Q: The target is an acyl-CoA thioesterase from the Bacteroidota/Chlorobiota group.

Target sequence: MLKHVSKVRVRYADTDQMKVVYHGRYFEYFEQARGDMLRGLGLPYAEIERQGVLIVVIEAFAKYKKSLTYDDLLEIETTVREAPVAKIRIEYRVFREGDPDPFVEGYTVHSFLNAATGRPTRAPAQLIQLIEEALNVPGQRRA

Starting nanobody, numbered sequentially like the target: QVQLQESGGGLVQPGGSLRLSCAASGTGGMSDTMGWYRQAPGKERELVASITNANIMIYAESVEGRFTISRDNVKNTLYLQMNSLKPEDTAMYYCRDEDRESWGQGTQVTVSS

Predicted structure:
């Protein structure tokens, strides 16, 4: 599987009246983490959009196990298990730095739209290739 | 022109942990892509995990959730944190600079059942 880790410092503005991260903020953290992953692959959102493809969220899910608070340093792990065709599924785990147990887990599912027509399309060929190449773990002959 | 030296191997009981280190020396330090491989007796060498400077990581399915690769570009050191070790993790572990195609000498990990 392909993984990436982003670091995010919880800001005061991210917290709610109970002095913990408001549950809805985690979807913003997920967005930042997948953006960082795409940038790390060499194909940031802006470049995909320049090529005429929009990536839209069609499902989002978060399970809240433990609360995070102001000034916690988060490590947000993204996981991609397979290259996309019409959709991409991205999994997330949110850790507090130094704590091996995840505080929040979730996923998003995205579809691809042709920006000019608004109609569904396949994932960009370059994105498929980058993910397939990353997932093609070298076999026994590499050793 | 990079030299790689692994350390941190040893004998451990099932369920135990070890942390492997790979010190890179020579011109330029570690390249963009660094990897850990392992070779068990009678088997071919396989990729365990790899990491890029952009923090893109690949893990073998057999180690997901148990092993964590990391790098420190200031110290020119690659790490493999191995938790929840199993007898099937017993192997010689090798550090590789993927761009230079350079190997370390290896460090033995033995998980006794």
């Amino acid at each position: 599987m392909l993984k990436h880790v982003s670091k995010v410092r919880v800001r005061y503005a991210d917290t709610d009246q109970m002095k913990v991260v408001y549950h809805g903020r985690y979807f913003e953290y997920f967005e930042q983490a997948r953006g960082d992953m795409l940038r790390g692959l060499g194909l940031p959102y802006a470049e995909i959009e320049r090529q005429g493809v929009l990536i839209v969220v069609i499902e989002a899910f978060a399970k809240y196990k433990k609360s995070l608070t102001y000034d916690d340093l988060l490590e947000i792990e993204t996981t991609v298990r397979e290259a996309p065709v019409a959709k991409i599924r991205i999994e997330y785990r949110v850790f507090r730095e130094g704590d091996p147990d995840p505080f929040v887990e979730g996923y998003t599912v995205h579809s691809f739209l042709n920006a000019a027509t608004g109609r569904p399309t396949r994932a960009p060929a370059q994105l498929i290739q980058l993910i397939e190449e990353a997932l093609n773990v070298p076999g026994q002959r590499r050793a | 022109q990079v030299q790689l030296q692994e350390s941190g191997g040893g004998l451990v009981q099932p369920g135990g942990s070890l942390r492997l280190s790979c010190a890179a020396s020579g011109t330029g330090g570690m390249s963009d892509t660094m990897g850990w491989y392992r070779q068990a007796p009678g088997k071919e060498r396989e990729l365990v995990a790899s990491i890029t400077n952009a923090n893109i990581m690949i893990y073998a399915e057999s180690v997901e959730g148990r092993f964590t690769i990391s790098r420190d570009n200031v110290k020119n050191t690659l790490y493999l944190q191995m938790n929840s070790l199993k007898p099937e993790d017993t192997a010689m572990y090798y550090c590789r600079d993927e761009d230079r195609e350079s190997w370390g000498q290896g460090t033995q990990v033995t998980v006794s059942s």

A: All structures and outcomes here are computed rather than measured, with each effect based on how a model rates the predicted interface.

Q: By your best estimate, does M57L in the binder's CDR2 strengthen, weaken or preserve binding?

A: It weakens it, by this estimate. Leucine keeps the backbone hydrogen bond and side-chain contact with target K3, but loses methionine's contacts with target H4 and V5. Binder E61 also leaves target M1. A shorter, branched side chain probably cannot lie as far along this strand. The parent sequence stays.

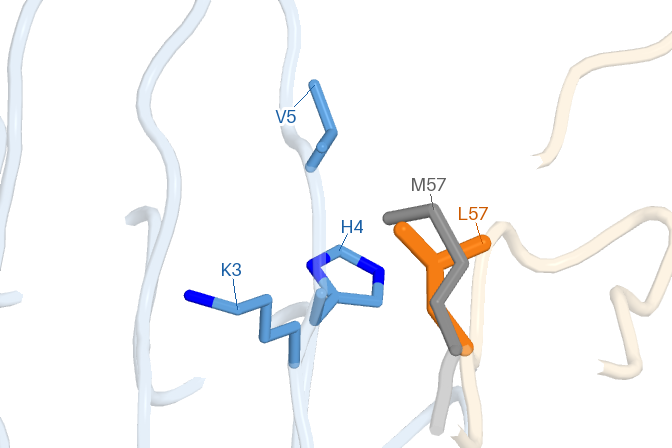
M57L beside target K3, H4 and V5, with the old side chain gray, the new one orange and target residues blue. Here and below, any dashes link polar atoms that lie close in one sampled model; some don't hold up in repeat predictions, and the text doesn't count them.

Q: Does the Y59D variant, also in CDR2, hold onto the target as well as before?

A: No, it is predicted to hold less well, so Y59 stays. Aspartate retains the backbone hydrogen bond to target M1 and forms a salt bridge with target K3. However, the binder's framework residue E64 loses its own bridge to K3, and E61 loses M1. The new charge seems to displace an existing partner.

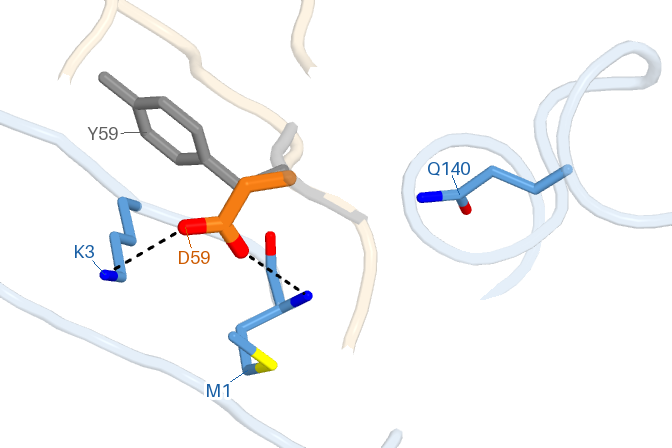
Y59D with target M1, K3 and Q140.

Q: What is the net effect of making I56M and I58S together in CDR2?

A: A predicted net loss, and neither is kept. M56 retains isoleucine's contacts with target L2, H4, G40 and L41 and adds M37. S58 trades nonpolar contact with target L2 and A134 for a hydrogen bond to the A134 backbone. Serine may be too polar here, but this step cannot separate the two mutations.

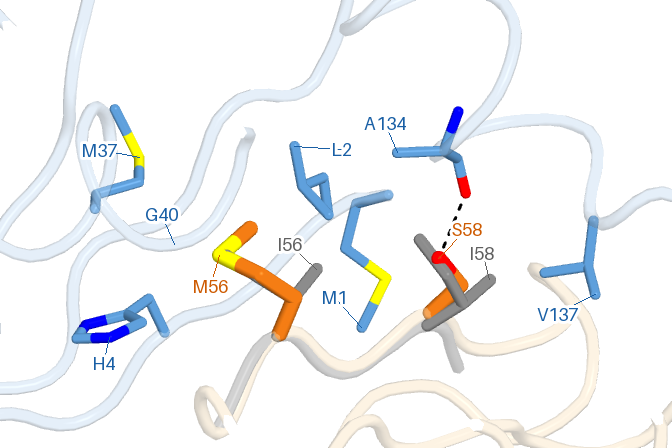
I56M and I58S with target L2, H4, M37, G40 and A134.

Q: Does I58V with D99N make the binder stick better?

A: Yes, modelled binding improves, and both mutations enter the parent sequence. The smaller valine still touches target A134 but gives up L2. Position 99, in CDR3, sheds a negative charge and has no consistent target contact before or after. The contacts do not explain the gain, and either mutation could be responsible.

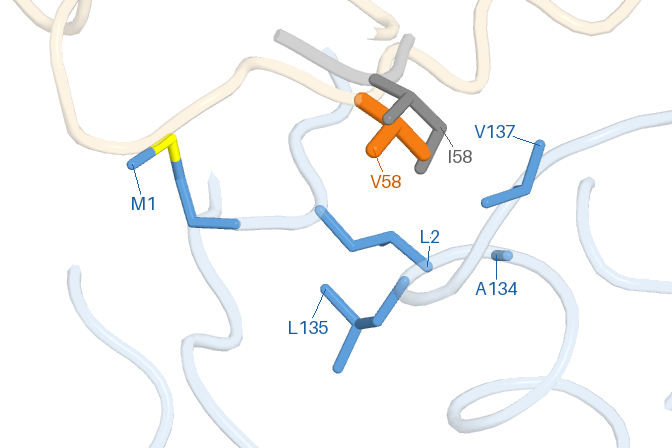
I58V with target L2 and A134.

Q: Would you expect V58W to strengthen, weaken or preserve binding?

A: The estimate is weaker binding, so V58 remains. Tryptophan leaves target A134, hydrogen-bonds to the backbone of L135 and lies against L135, V137 and Q140. Its large ring may not fit beside the helical A134, and the contacts farther out apparently do not compensate.

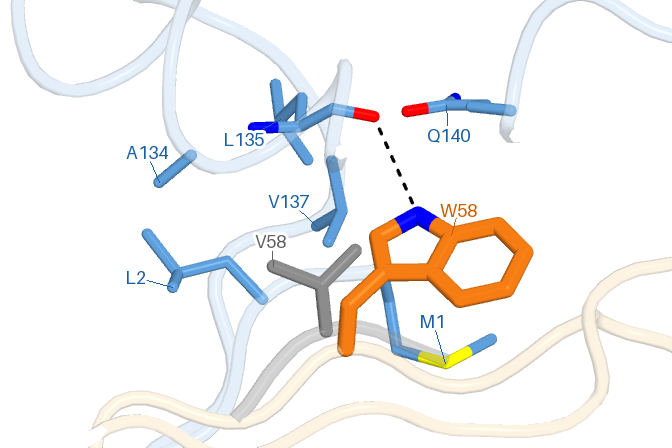
V58W with target A134, L135, V137 and Q140.

Q: With N55G in CDR2, does the binder hold on as well as before?

A: Yes, and even better in the prediction, so G55 joins the parent sequence. Asparagine's hydrogen bond to the backbone of target V5 disappears, as does binder M57's contact with V5, and glycine only grazes target K3 and H4. Contacts alone do not account for this. Glycine allows backbone angles that other residues resist, which may let the loop settle more comfortably.

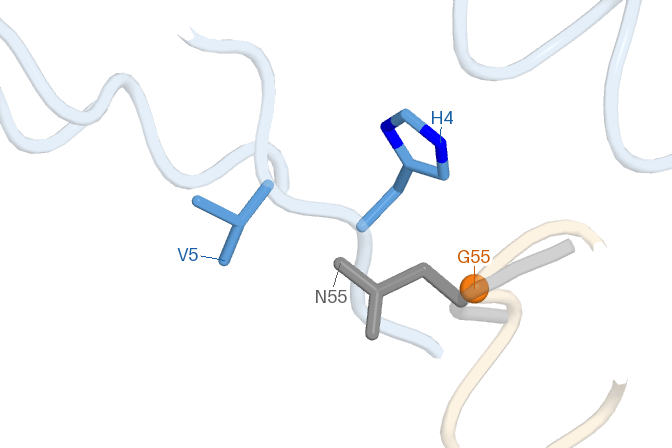
N55G beside target H4 and V5.

Q: What is the net effect of V58P with N99L?

A: A large predicted loss, and both are discarded. Valine touched target A134 and N99 had no stable partner, but the variant cannot be placed on the target with confidence, so its contacts are unknown. Proline might distort the backbone between binder M57 and Y59, which both hydrogen-bond to the target, though N99L could also contribute.

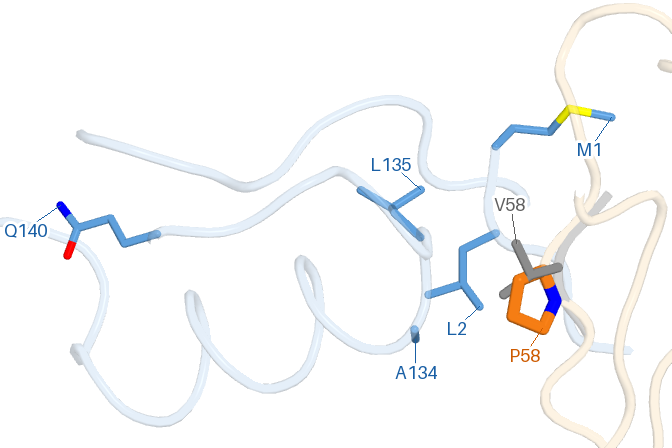
V58P with target M1, L2 and A134.

Q: Does I56L help the binder stick?

A: No, predicted binding is worse, and I56 stays. Leucine meets the same target residues, L2, H4, G40 and L41, so the contacts offer no explanation. Isoleucine branches closer to the backbone, which may better suit this largely nonpolar patch between strand and helix.

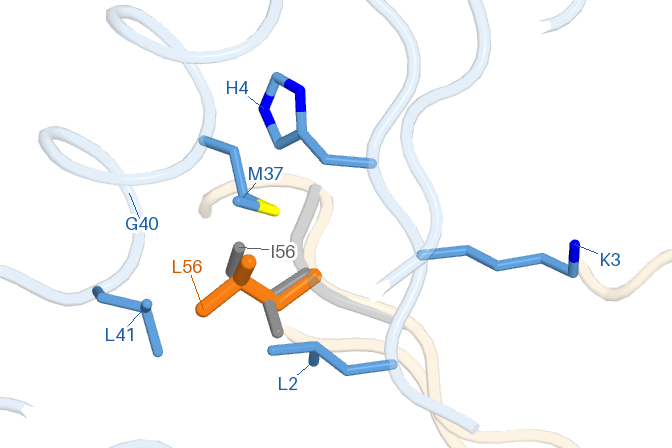
I56L among target L2, H4, G40 and L41.

Q: What is your estimate for V58I with Y59W: stronger, weaker or unchanged?

A: Weaker, by this estimate, so the parent sequence stands. I58 regains target L2 alongside A134. W59 keeps the backbone bond to target M1 and the contact with K3, and now also rests against M1. The added bulk may crowd the interface, but neither mutation can be singled out.

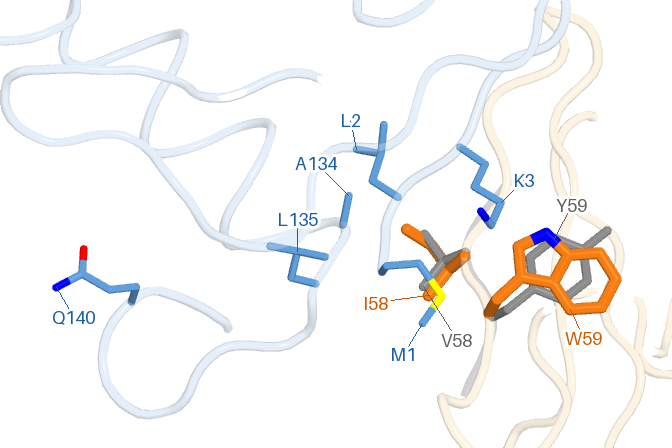
V58I and Y59W with target M1, L2, K3 and A134.

Q: Does the M57E variant keep its hold as well as the parent sequence?

A: No, its predicted hold is far poorer, and M57 is retained. Glutamate keeps the backbone bond and contact with target K3 but loses H4, as leucine did. Binder E64 also loses its salt bridge to K3, and E61 leaves target M1. This echoes Y59D, suggesting that another acid near K3 upsets the existing pairing.

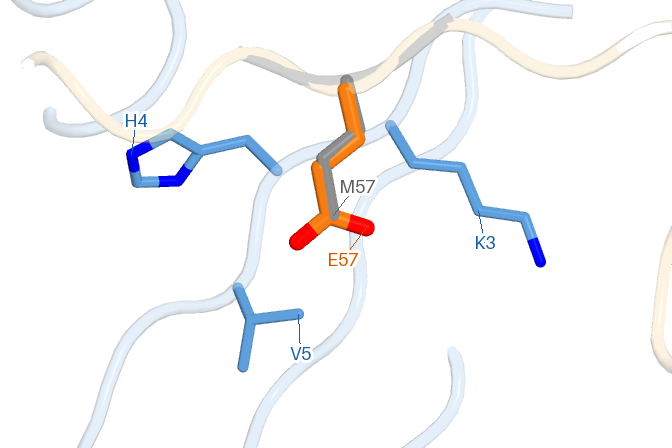
M57E beside target K3, H4 and V5.

Q: What does G55P do to binding overall?

A: It gives a computed net loss, so glycine stays. Proline brushes target K3 and H4 just as lightly, but neighboring binder A54 loses its backbone hydrogen bond to H4. The rigid ring probably forces the loop into a less suitable shape.

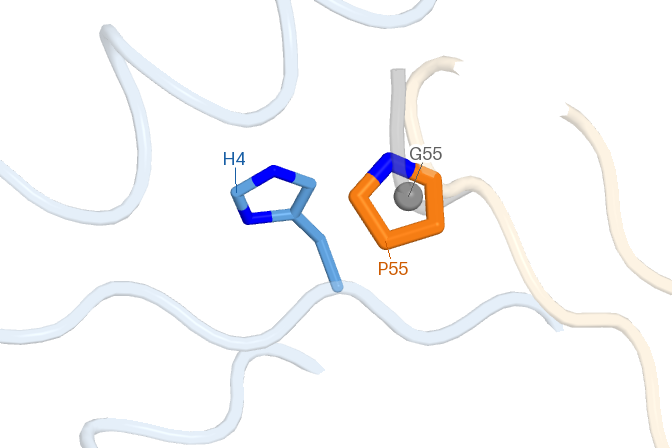
G55P near target H4.

Q: Does A54V, in CDR2, make the binder stick better?

A: No, it makes modelled binding worse and is not kept. Valine preserves both the backbone hydrogen bond to target H4 and the contact with G40, so no lost contact explains it. G40 lies in a helix and has no side chain, so the close approach there may leave room only for something small.

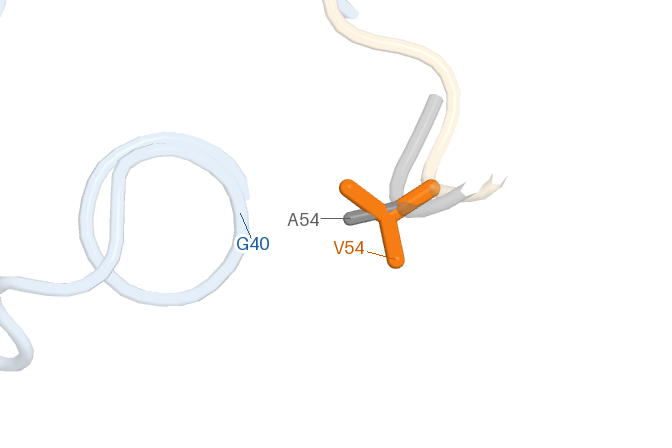
A54V against target G40.

Q: Do S50I and G55A, both in CDR2, together strengthen, weaken or preserve binding?

A: They weaken it greatly, by this estimate, and neither is carried forward. Serine had no lasting target contact, whereas I50 reaches target V137. A55 skims target V5 as well as K3 and H4. Binder M57 regains V5, but I56 loses target L2. The loop may have shifted, though either mutation could be the cause.

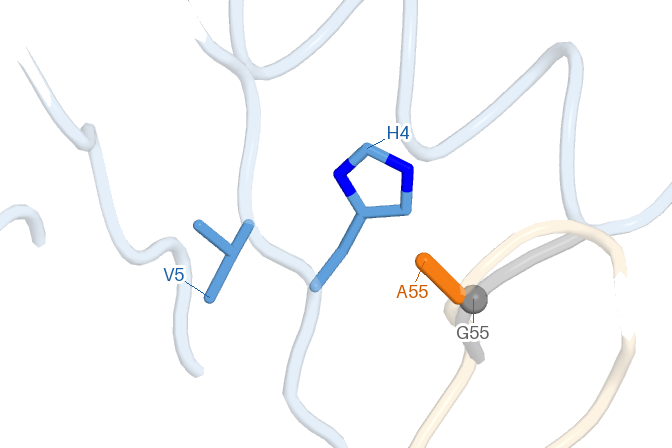
G55A beside target H4 and V5.

Q: Does the Y59I variant hold on as well as before?

A: Yes, about as well in the prediction, and with no clear gain the parent sequence keeps Y59. Isoleucine maintains the backbone bond to target M1 and the contact with K3, and adds nonpolar contact with M1. An aromatic ring therefore seems unnecessary, provided an uncharged side chain lies against K3.

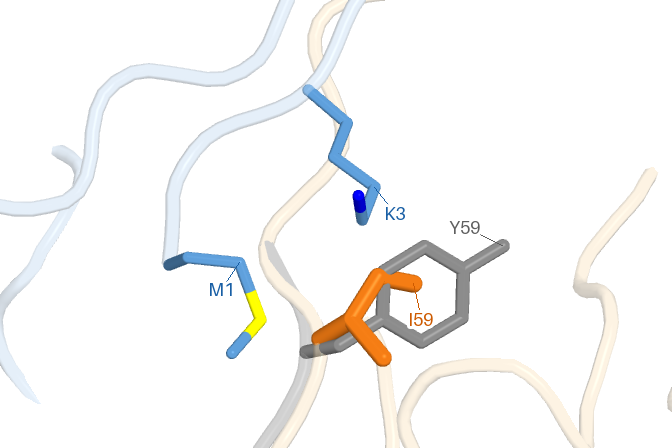
Y59I with target M1 and K3.

Q: What is the net effect of I56M with V58Y?

A: A net loss in predicted binding, so neither is adopted. M56 again adds target M37 to isoleucine's contacts. Y58 moves from target A134 to L135, much as tryptophan did. That fits a preference for a compact side chain at 58, but methionine's share of the loss is unknown.

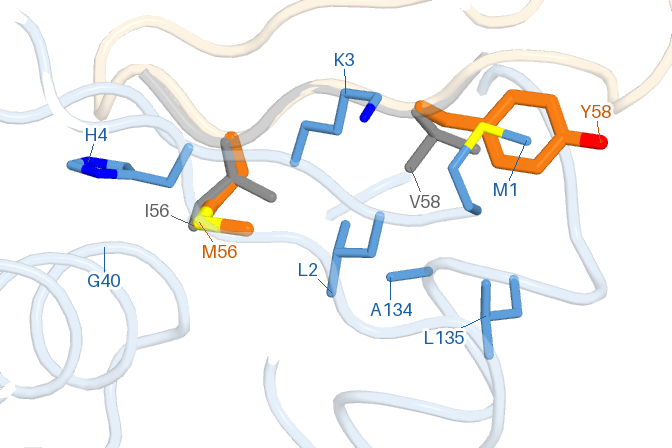
I56M and V58Y with target L2, H4, G40, A134 and L135.

Q: Which design is best overall?

A: The one carrying N55G, I58V and D99N. It is predicted to bind far better than the starting design, with moderate confidence in its interface.

Final sequence: QVQLQESGGGLVQPGGSLRLSCAASGTGGMSDTMGWYRQAPGKERELVASITNAGIMVYAESVEGRFTISRDNVKNTLYLQMNSLKPEDTAMYYCRDENRESWGQGTQVTVSS

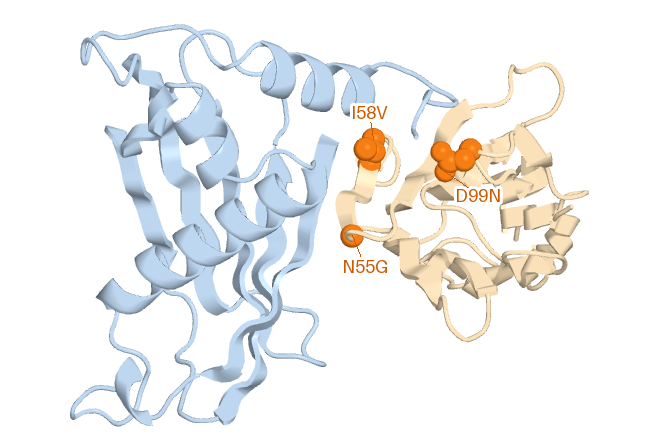
The final complex, with the target pale blue, the binder pale orange and side chains that differ from the start as orange spheres.

Q: What does this target want from a binder?

A: The predictions favor a CDR2 running along the target's first strand, with backbone hydrogen bonds from binder A54 to H4, M57 to K3 and Y59 to M1. Framework E61 and E64 touch target M1, and E64 forms salt bridges with target K3 and R81.

On the binder, they favor small alanine at 54 against target G40, flexible glycine at 55, and isoleucine at 56 among target L2, H4, G40 and L41. Position 57 does best with methionine's long, unbranched chain reaching target H4. Compact valine suits 58 beside target A134, although its gain came together with D99N. Position 59 accepts tyrosine or isoleucine.

They disfavor acids at 57 or 59, large rings at 58, branching at 54, and proline at 55 and possibly 58. Extra contacts alone are a poor guide here, since both predicted improvements come with a contact given up.